# Swaps in a nanobody against a nitrite reductase subunit

The target is the nitrite reductase (NAD(P)H) small subunit from Verrucomicrobiota.

Target sequence: MADFTPVIAVSDLVKGQGRTVEIAGKRIAIFNVDDQIYALEDDCPHRGGPLGPGWVTAEKCTVACPLHGWEFDLKTGAGLTVPARPVRTYPVKVVEGKIEVAV

Starting nanobody, numbered sequentially along its chain: QVQLQESGGGLVQAGGSLRLSCAASGRTSSIEFMGWFRQAPGKEREFVAAIDVSSGSTNYADSVKGRFTISRDNAKNTVYLQMNSLKPEDTAVYYCAAAVRLTSTGWKNYWGQGTQVTVSS

Structure prediction before any mutation:
């Protein structure tokens, strides 16, 4: 089992919010979409733009990079705009009201 | 809290032009990015264009590049989408979006209610 790191309380990431956290030197973007928490690497593969401030389309479960508009599947990291350029996803769980991420 | 209100939609013939506006109100000083998305009937919402509020840098979906221009009036907290050379494929509800900084590492999205653009052939 991967080591899960507590990062923030679920109450600090309400529906429609994104946050960038740092775990073991890696920048991780986390999002709350319909009370499900997703974690992606924060660096968009296009030009390193941050995904934390990205626009989430809840119905698609996707995030759009705010600098370049590239869209990614939040569940899998798959690139919708450029399929050859996905982002890494990270396991997430919620334990006693805290979001934990395995990097 | 940010409210976004789109206007300027309507019916236009193919090859024509429309200019959409999105006025932001509320706590607008924390808006970092503004953009436009669209949703055609039976399709999923897709990215159209974005502007970085501080730098003015713009970005476009490939399907609209060269035809659409996003711009911003800083004094009015309003972004515009100039849509030229319109095609029937551009028919959609257009939504304004804002990414608002809450903290040094946290953001929230806000969306407008949408404005209908219909391009007839």
């Amino acid at each position: 089992m991967a080591d899960f790191t507590p990062v923030i309380a679920v109450s600090d990431l309400v529906k429609g919010q994104g946050r960038t956290v740092e775990i073991a030197g890696k920048r991780i973007a986390i999002f709350n979409v319909d009370d499900q928490i997703y974690a992606l690497e924060d660096d968009c593969p296009h030009r390193g733009g941050p995904l934390g401030p990205g626009w989430v389309t809840a119905e698609k479960c996707t995030v759009a990079c705010p600098l370049h508009g590239w869209e990614f599947d939040l569940k899998t990291g798959a690139g919708l705009t450029v399929p050859a350029r996905p982002v890494r996803t990270y396991p997430v769980k919620v334990v006693e009201g805290k979001i934990e991420v395995a990097v | 809290q940010v409210q976004l209100q789109e206007s300027g939609g309507g019916l236009v013939q193919a090859g024509g032009s429309l200019r959409l506006s999105c006025a932001a109100s509320g706590r607008t000083s924390s808006i970092e990015f503004m953009g436009w998305f669209r949703q055609a009937p039976g399709k999923e919402r897709e990215f159209v264009a974005a502007i970085d509020v501080s730098s003015g840098s713009t970005n476009y979906a490939d399907s609209v590049k060269g035809r659409f221009t996003i711009s911003r009036d800083n004094a009015k907290n309003t972004v515009y989408l100039q849509m030229n050379s319109l095609k029937p494929e551009d028919t959609a509800v257009y939504y304004c979006a804002a990414a608002v900084r809450l903290t040094s590492t946290g953001w929230k999205n806000y969306w407008g209610q949408g404005t209908q653009v219909t391009v007839s052939s």

All structures and binding outcomes here are computed predictions, and none comes from a laboratory assay.

## G106L/K108S

Assume G106L/K108S is introduced. Is binding predicted to drop?

No, it is predicted to rise, and this variant becomes the running best. In the binder's CDR3, Gly106 only grazes the target, whereas leucine lies against the target's Gln17 and Arg19. Ser108 gives up most of lysine's contact with that glutamine. Leucine may help by covering the carbon-rich stems of those polar side chains, though either swap could be responsible.

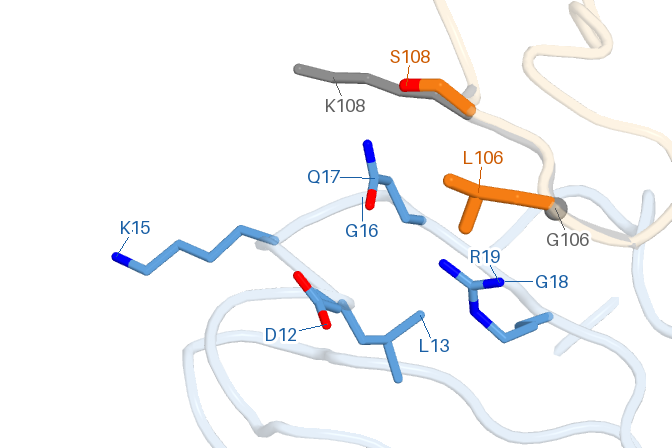
G106L/K108S near the target's Gln17 and Arg19, with old side chains gray, new ones orange and target residues blue. In every panel, a dashed line is a polar contact in that particular model; only those that persist from model to model count as bonds in the text.

## F33Y/L106G

Is predicted binding better after F33Y/L106G, or not?

It is worse. In CDR1, Tyr33 meets the same target residues as phenylalanine: Pro53, Trp55, Pro66 and Leu67. Gly106 loses leucine's hold on the target's Gln17 and Arg19. That loss is a plausible cause, but tyrosine's hydroxyl may also be unwelcome in a nonpolar patch.

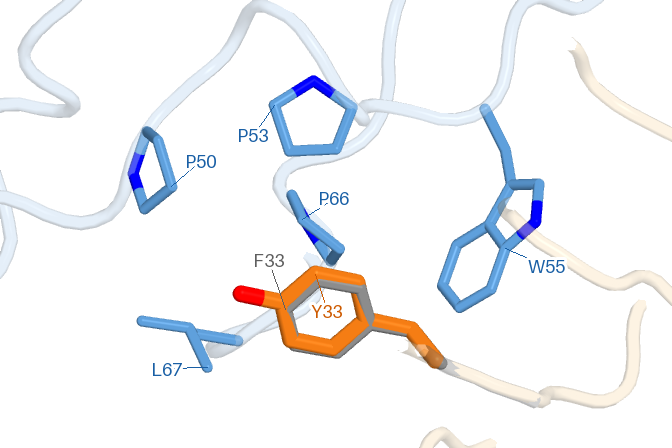
F33Y among the target's Pro53, Trp55, Pro66 and Leu67.

## D52Y/A98P

Does D52Y/A98P make this a better binder in the model?

No, a far worse one, with no reliable placement on the target. In the running best, Asp52 of CDR2 brushes the target's Leu67, and the backbone of Ala98 in CDR3 hydrogen-bonds to the target's Trp55. Proline lacks an amide hydrogen and restricts the backbone, so it could disrupt that arrangement. The bulky tyrosine might also crowd the interface.

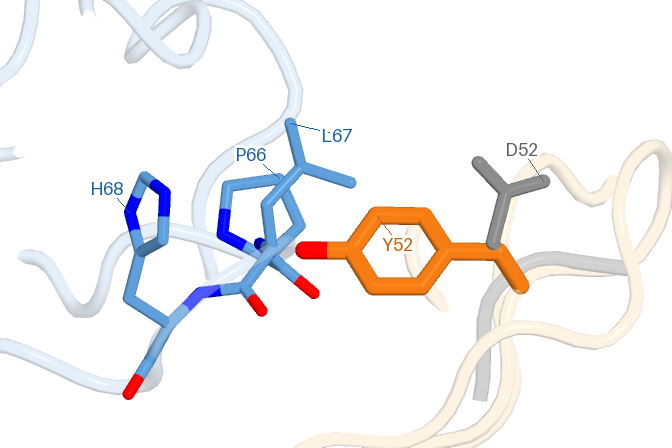
D52Y overlaid on the earlier design's pose, near the target's Pro66, Leu67 and His68.

## E32D/A99S

Should E32D/A99S go into an affinity-maturation round?

Yes, it is predicted to boost binding, and both swaps are carried forward. In CDR3, Ser99 keeps alanine's contact with the target's Trp55 and adds a hydrogen bond to the backbone of the target's Pro53. A small hydroxyl can reach such a partner with little added bulk, making this the likelier explanation. Position 32 in CDR1 makes no lasting contact before or after, though an indirect effect is possible.

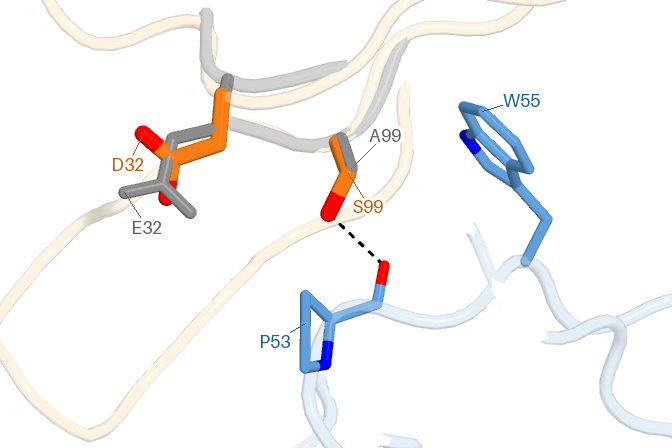
E32D/A99S, shown with the target's Pro53 and Trp55.

## A97D/L106I

Where does the A97D/L106I variant land relative to the running best?

Far below it in predicted binding, and its position on the target is uncertain. The binder's Ala97 normally rests against the target's Trp55, where burying an aspartate's charge would probably be costly. Isoleucine branches closer to the backbone than Leu106 does and might fit the target's Gln17 and Arg19 less well.

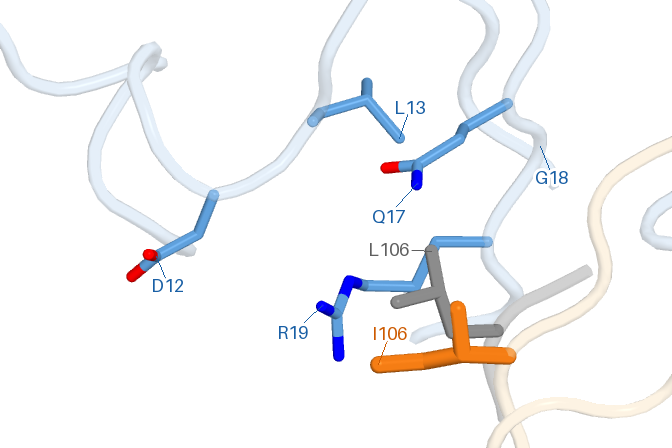
L106I overlaid on the earlier design's pose, beside the target's Gln17, Gly18 and Arg19.

## W107F/S108Q

What would you expect W107F/S108Q to do to binding strength, if anything?

It is expected to weaken it. In CDR3, Phe107 preserves tryptophan's backbone bond to the target's Gly18 and its contact with Gly52 and Pro53. Gln108 adds hydrogen bonds to the target's Gly16 and Gln17, but the binder's Asn109 loses its backbone bond to that glycine. The smaller ring may cover less surface, or the glutamine may disturb the loop.

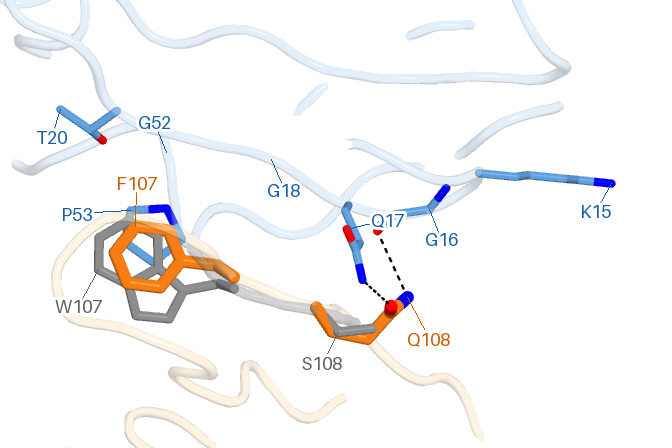
W107F/S108Q near the target's Gly16, Gln17, Gly18 and Pro53.

## N59W/S108Q

Suppose N59W/S108Q is made. Does predicted binding fall?

Yes, sharply. In CDR2, Trp59 still touches the target's Leu67 and His68, but trades asparagine's hydrogen bond to the Leu67 backbone for one to His68. The binder's Gln108 again bonds to the target's Gln17. The previous variant shares S108Q and falls less, which hints that a large ring suits position 59 poorly.

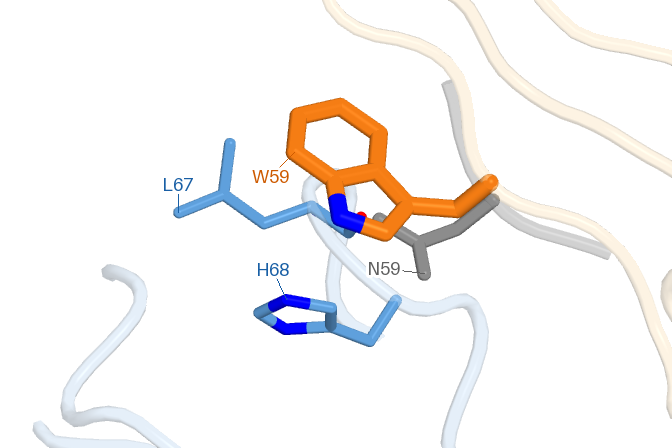
N59W beside the target's Leu67 and His68.

## T105S/N109S

Is modelled binding better after T105S/N109S?

Better, yes, and the pair joins the running best. In CDR3, Ser105 keeps threonine's backbone bond to the target's Thr20 and adds a hydrogen bond to Arg19. Ser109 retains asparagine's contact with the target's Trp55 and its bond to the Val56 backbone, but loses those to Gly16 and Gly54.

The framework contacts also change. The binder's Phe37 reaches the target's Gly69, while its Arg45 exchanges a backbone bond to the target's Lys60 for a bond to Thr57, though it now sits near that lysine's like charge. The smaller side chains may let the whole nanobody settle differently.

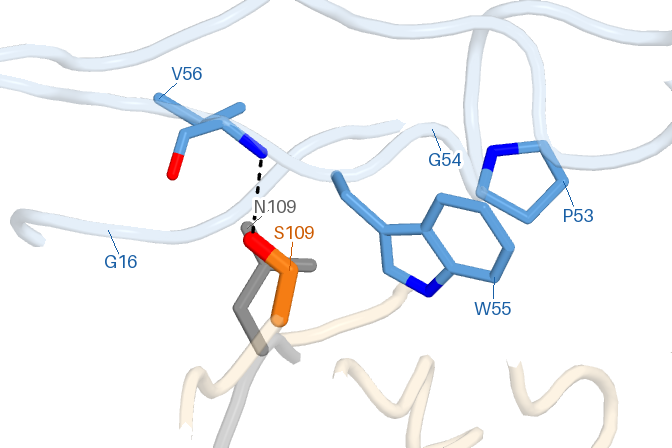
N109S near the target's Gly16, Gly54, Trp55 and Val56.

## S105T/S108Y

Does S105T/S108Y improve the binder's predicted affinity?

No, it lowers it. The binder's Thr105 keeps serine's bonds to the target's Arg19 and Thr20, so the Arg19 bond does not require serine. Tyr108 presses against the target's Gly16 and Gln17, which serine only skims, while the binder's Phe37 loses the target's Gly69. Bulk at 108 may shift the fit, but the contacts offer no clear explanation.

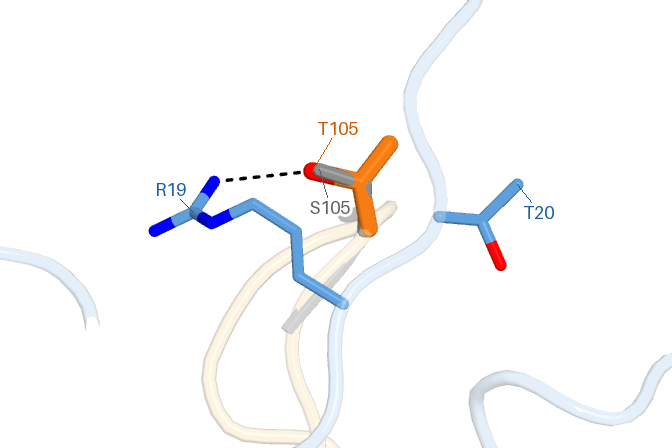
S105T beside the target's Arg19 and Thr20.

## S99A/S109N

Does S99A/S109N belong in the maturation round?

No, it is predicted to undermine binding severely. The binder's Ala99 cannot make serine's hydrogen bond to the target's Pro53 backbone. Asn109 recovers its bonds to the target's Gly16 and Gly54, but the framework reverts to its earlier contacts, losing the target's Thr57 and Gly69. The restored bonds apparently do not make up for the losses.

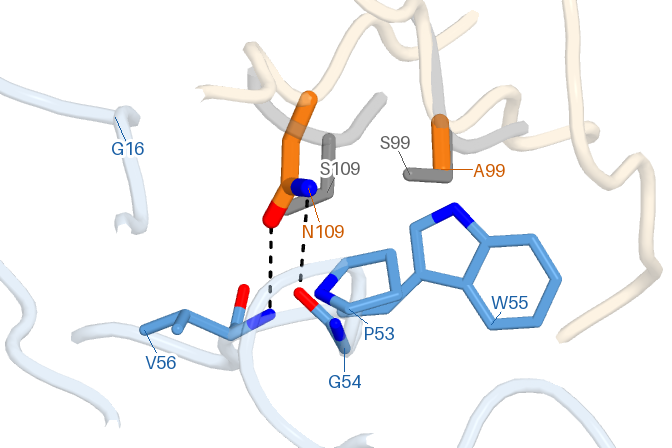
S99A/S109N near the target's Gly16, Pro53, Gly54, Trp55 and Val56.

## S108K/S109N

Where does S108K/S109N place against the running best?

Below it, by prediction. The binder's Lys108 regains contact with the target's Gln17, and Asn109 again bonds to the target's Gly16 and Gly54. The framework reverts just as before, which points to position 109 as the source of that shift. This variant keeps Ser99 and suffers less than the previous one, consistent with a useful role for that hydroxyl.

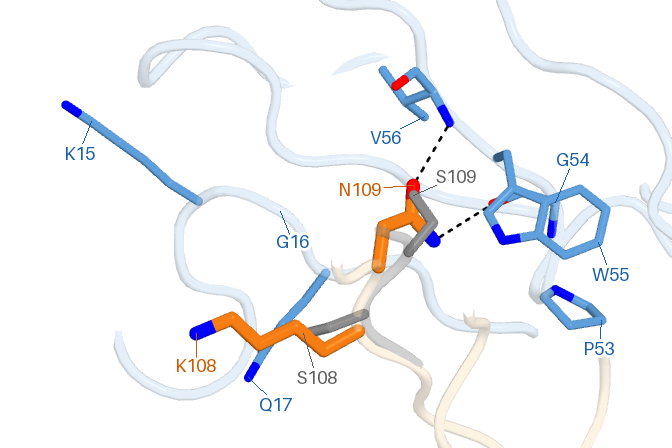
S108K/S109N near the target's Gly16, Gln17, Trp55 and Val56.

## S99V/S105E

What effect on binding would you expect from S99V/S105E?

A large predicted weakening. The binder's Val99 touches the target's Pro53 and Trp55 but has no hydroxyl to bond with the Pro53 backbone. Glu105 keeps the backbone link to the target's Thr20, yet loses serine's bond to Arg19 and forms no salt bridge there despite the opposite charge. The binder's Arg45 also loses a salt bridge with the target's Glu71. Any of these losses could contribute.

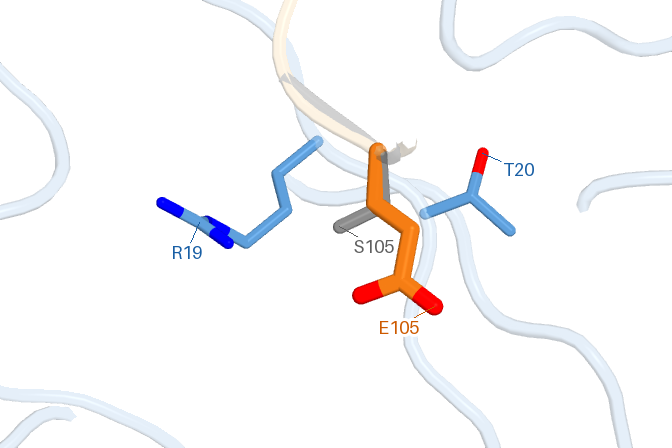
S105E beside the target's Arg19 and Thr20.

## N59F/L106Y

Assume N59F/L106Y is introduced. Is binding predicted to drop?

Yes, it is. The binder's Tyr106 keeps leucine's contacts and adds hydrogen bonds to the target's Gln17 and the backbones of Asp12 and Leu13, although neighbouring Ser105 loses its bond to the target's Arg19. Phe59 stays against the target's Leu67 and His68 but cannot make asparagine's hydrogen bonds to them. Losing those may outweigh whatever tyrosine offers.

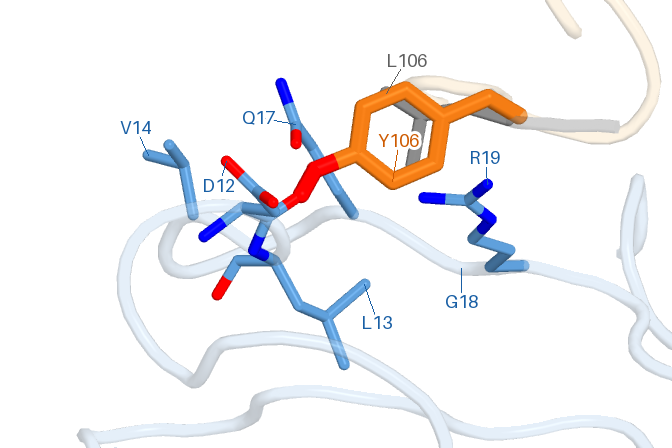
L106Y near the target's Asp12, Leu13, Gln17 and Arg19.

## A97L/W107I

Is predicted binding better with A97L/W107I, or not?

It is much worse, and the model finds no convincing way to dock the variant. Leucine may be too large for the space the binder's Ala97 occupies against the target's Trp55. Isoleucine at 107 removes the broad, flat ring that lies over the target's Gly52 and Pro53. Both variants that enlarge position 97 fare badly, but each carries a second swap.

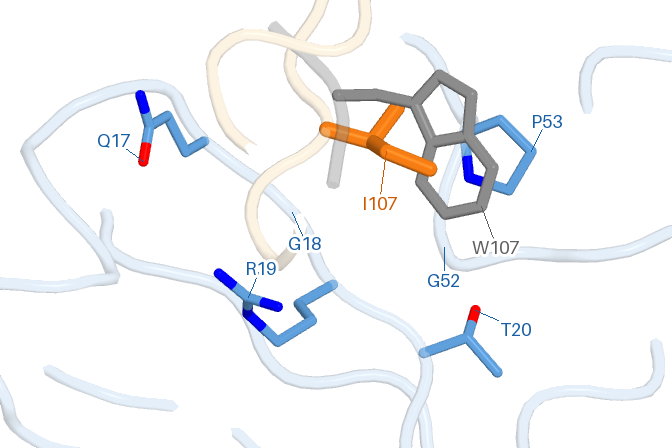
W107I overlaid on the earlier design's pose, near the target's Gly18, Gly52 and Pro53.

## F33K/M34F

Does F33K/M34F make for a better predicted binder?

No, a worse one. In CDR1, Phe33 spans the target's Pro53, Trp55, Pro66 and Leu67, whereas lysine keeps only Pro66. Phe34, like methionine, scarcely reaches the target's Trp55. The likely cost is replacing an aromatic ring with a flexible, charged chain on a hydrophobic surface.

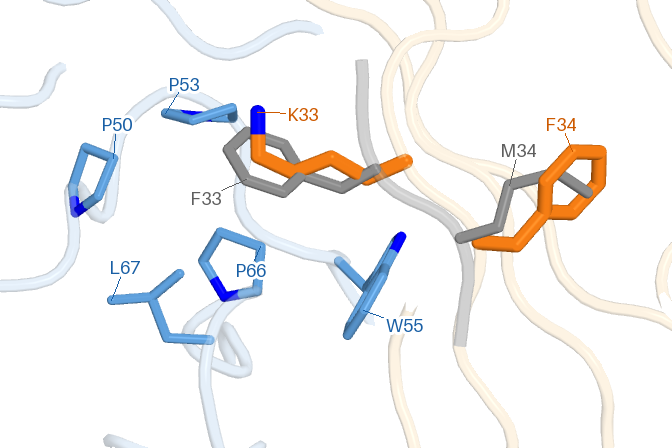
F33K/M34F near the target's Pro53, Trp55, Pro66 and Leu67.

## A50N/S109E

Should A50N/S109E be taken into maturation?

No, predicted binding falls steeply, and no dependable pose emerges. Ala50 in CDR2 sits at the edge of the target's Trp55, Pro66 and Leu67, a nonpolar setting for asparagine. Glutamate at 109 would put length and charge where serine fits against the target's Trp55 and bonds to the Val56 backbone. Either could spoil the fit.

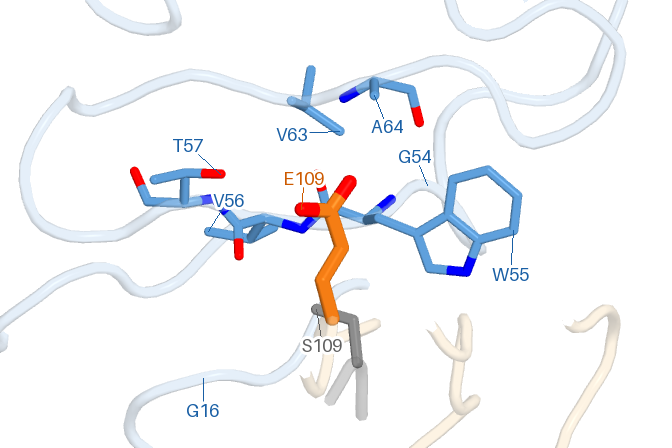
S109E overlaid on the earlier design's pose, near the target's Gly54, Trp55 and Val56.

## What this target wants from a binder

The best design overall carries E32D/A99S/T105S/G106L/K108S/N109S. It is predicted to bind far better than the starting nanobody, and its interface is modelled with confidence.

Final sequence: QVQLQESGGGLVQAGGSLRLSCAASGRTSSIDFMGWFRQAPGKEREFVAAIDVSSGSTNYADSVKGRFTISRDNAKNTVYLQMNSLKPEDTAVYYCAASVRLTSSLWSSYWGQGTQVTVSS

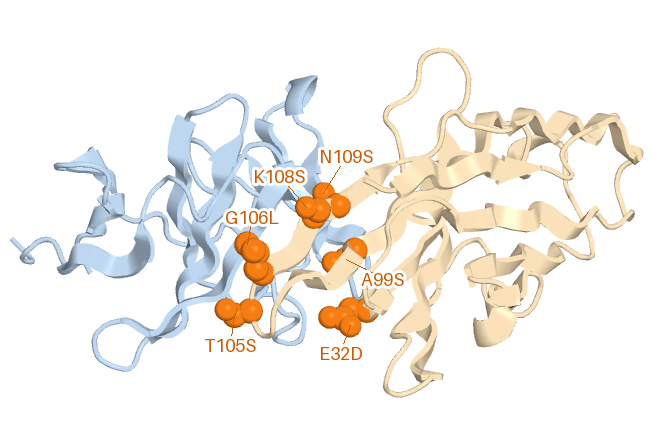
The final complex, with the target pale blue, the binder pale orange and the side chains that differ from the start as orange spheres.

Because the swaps come in pairs, preferences at single positions are inferences. The predictions favor a close, largely nonpolar fit around the target's Trp55, supplied by the binder's aromatic Phe33, Phe37 and Trp111 and its small Ala97. Serines at binder positions 99 and 109 suit the nearby target backbone at Pro53 and Val56.

Along the target's strand from Gly16 to Thr20, they favor backbone pairing through binder positions 105 and 107. The preferred side chains are serine at 105, leucine at 106, tryptophan at 107 and a small serine at 108. Elsewhere, the binder's Asn59 offers a compact polar partner for the target's Leu67 backbone and His68, and its Arg45 engages the target's Thr57 and Glu71.

The predictions disfavor variants that bring charge or bulk close to the target's Trp55, put proline at binder position 98, place aromatic rings at 52 or 59, remove the hydroxyl at 99, or enlarge 108. Several of these gain hydrogen bonds and still fare worse, so a new contact is worth judging by what it displaces.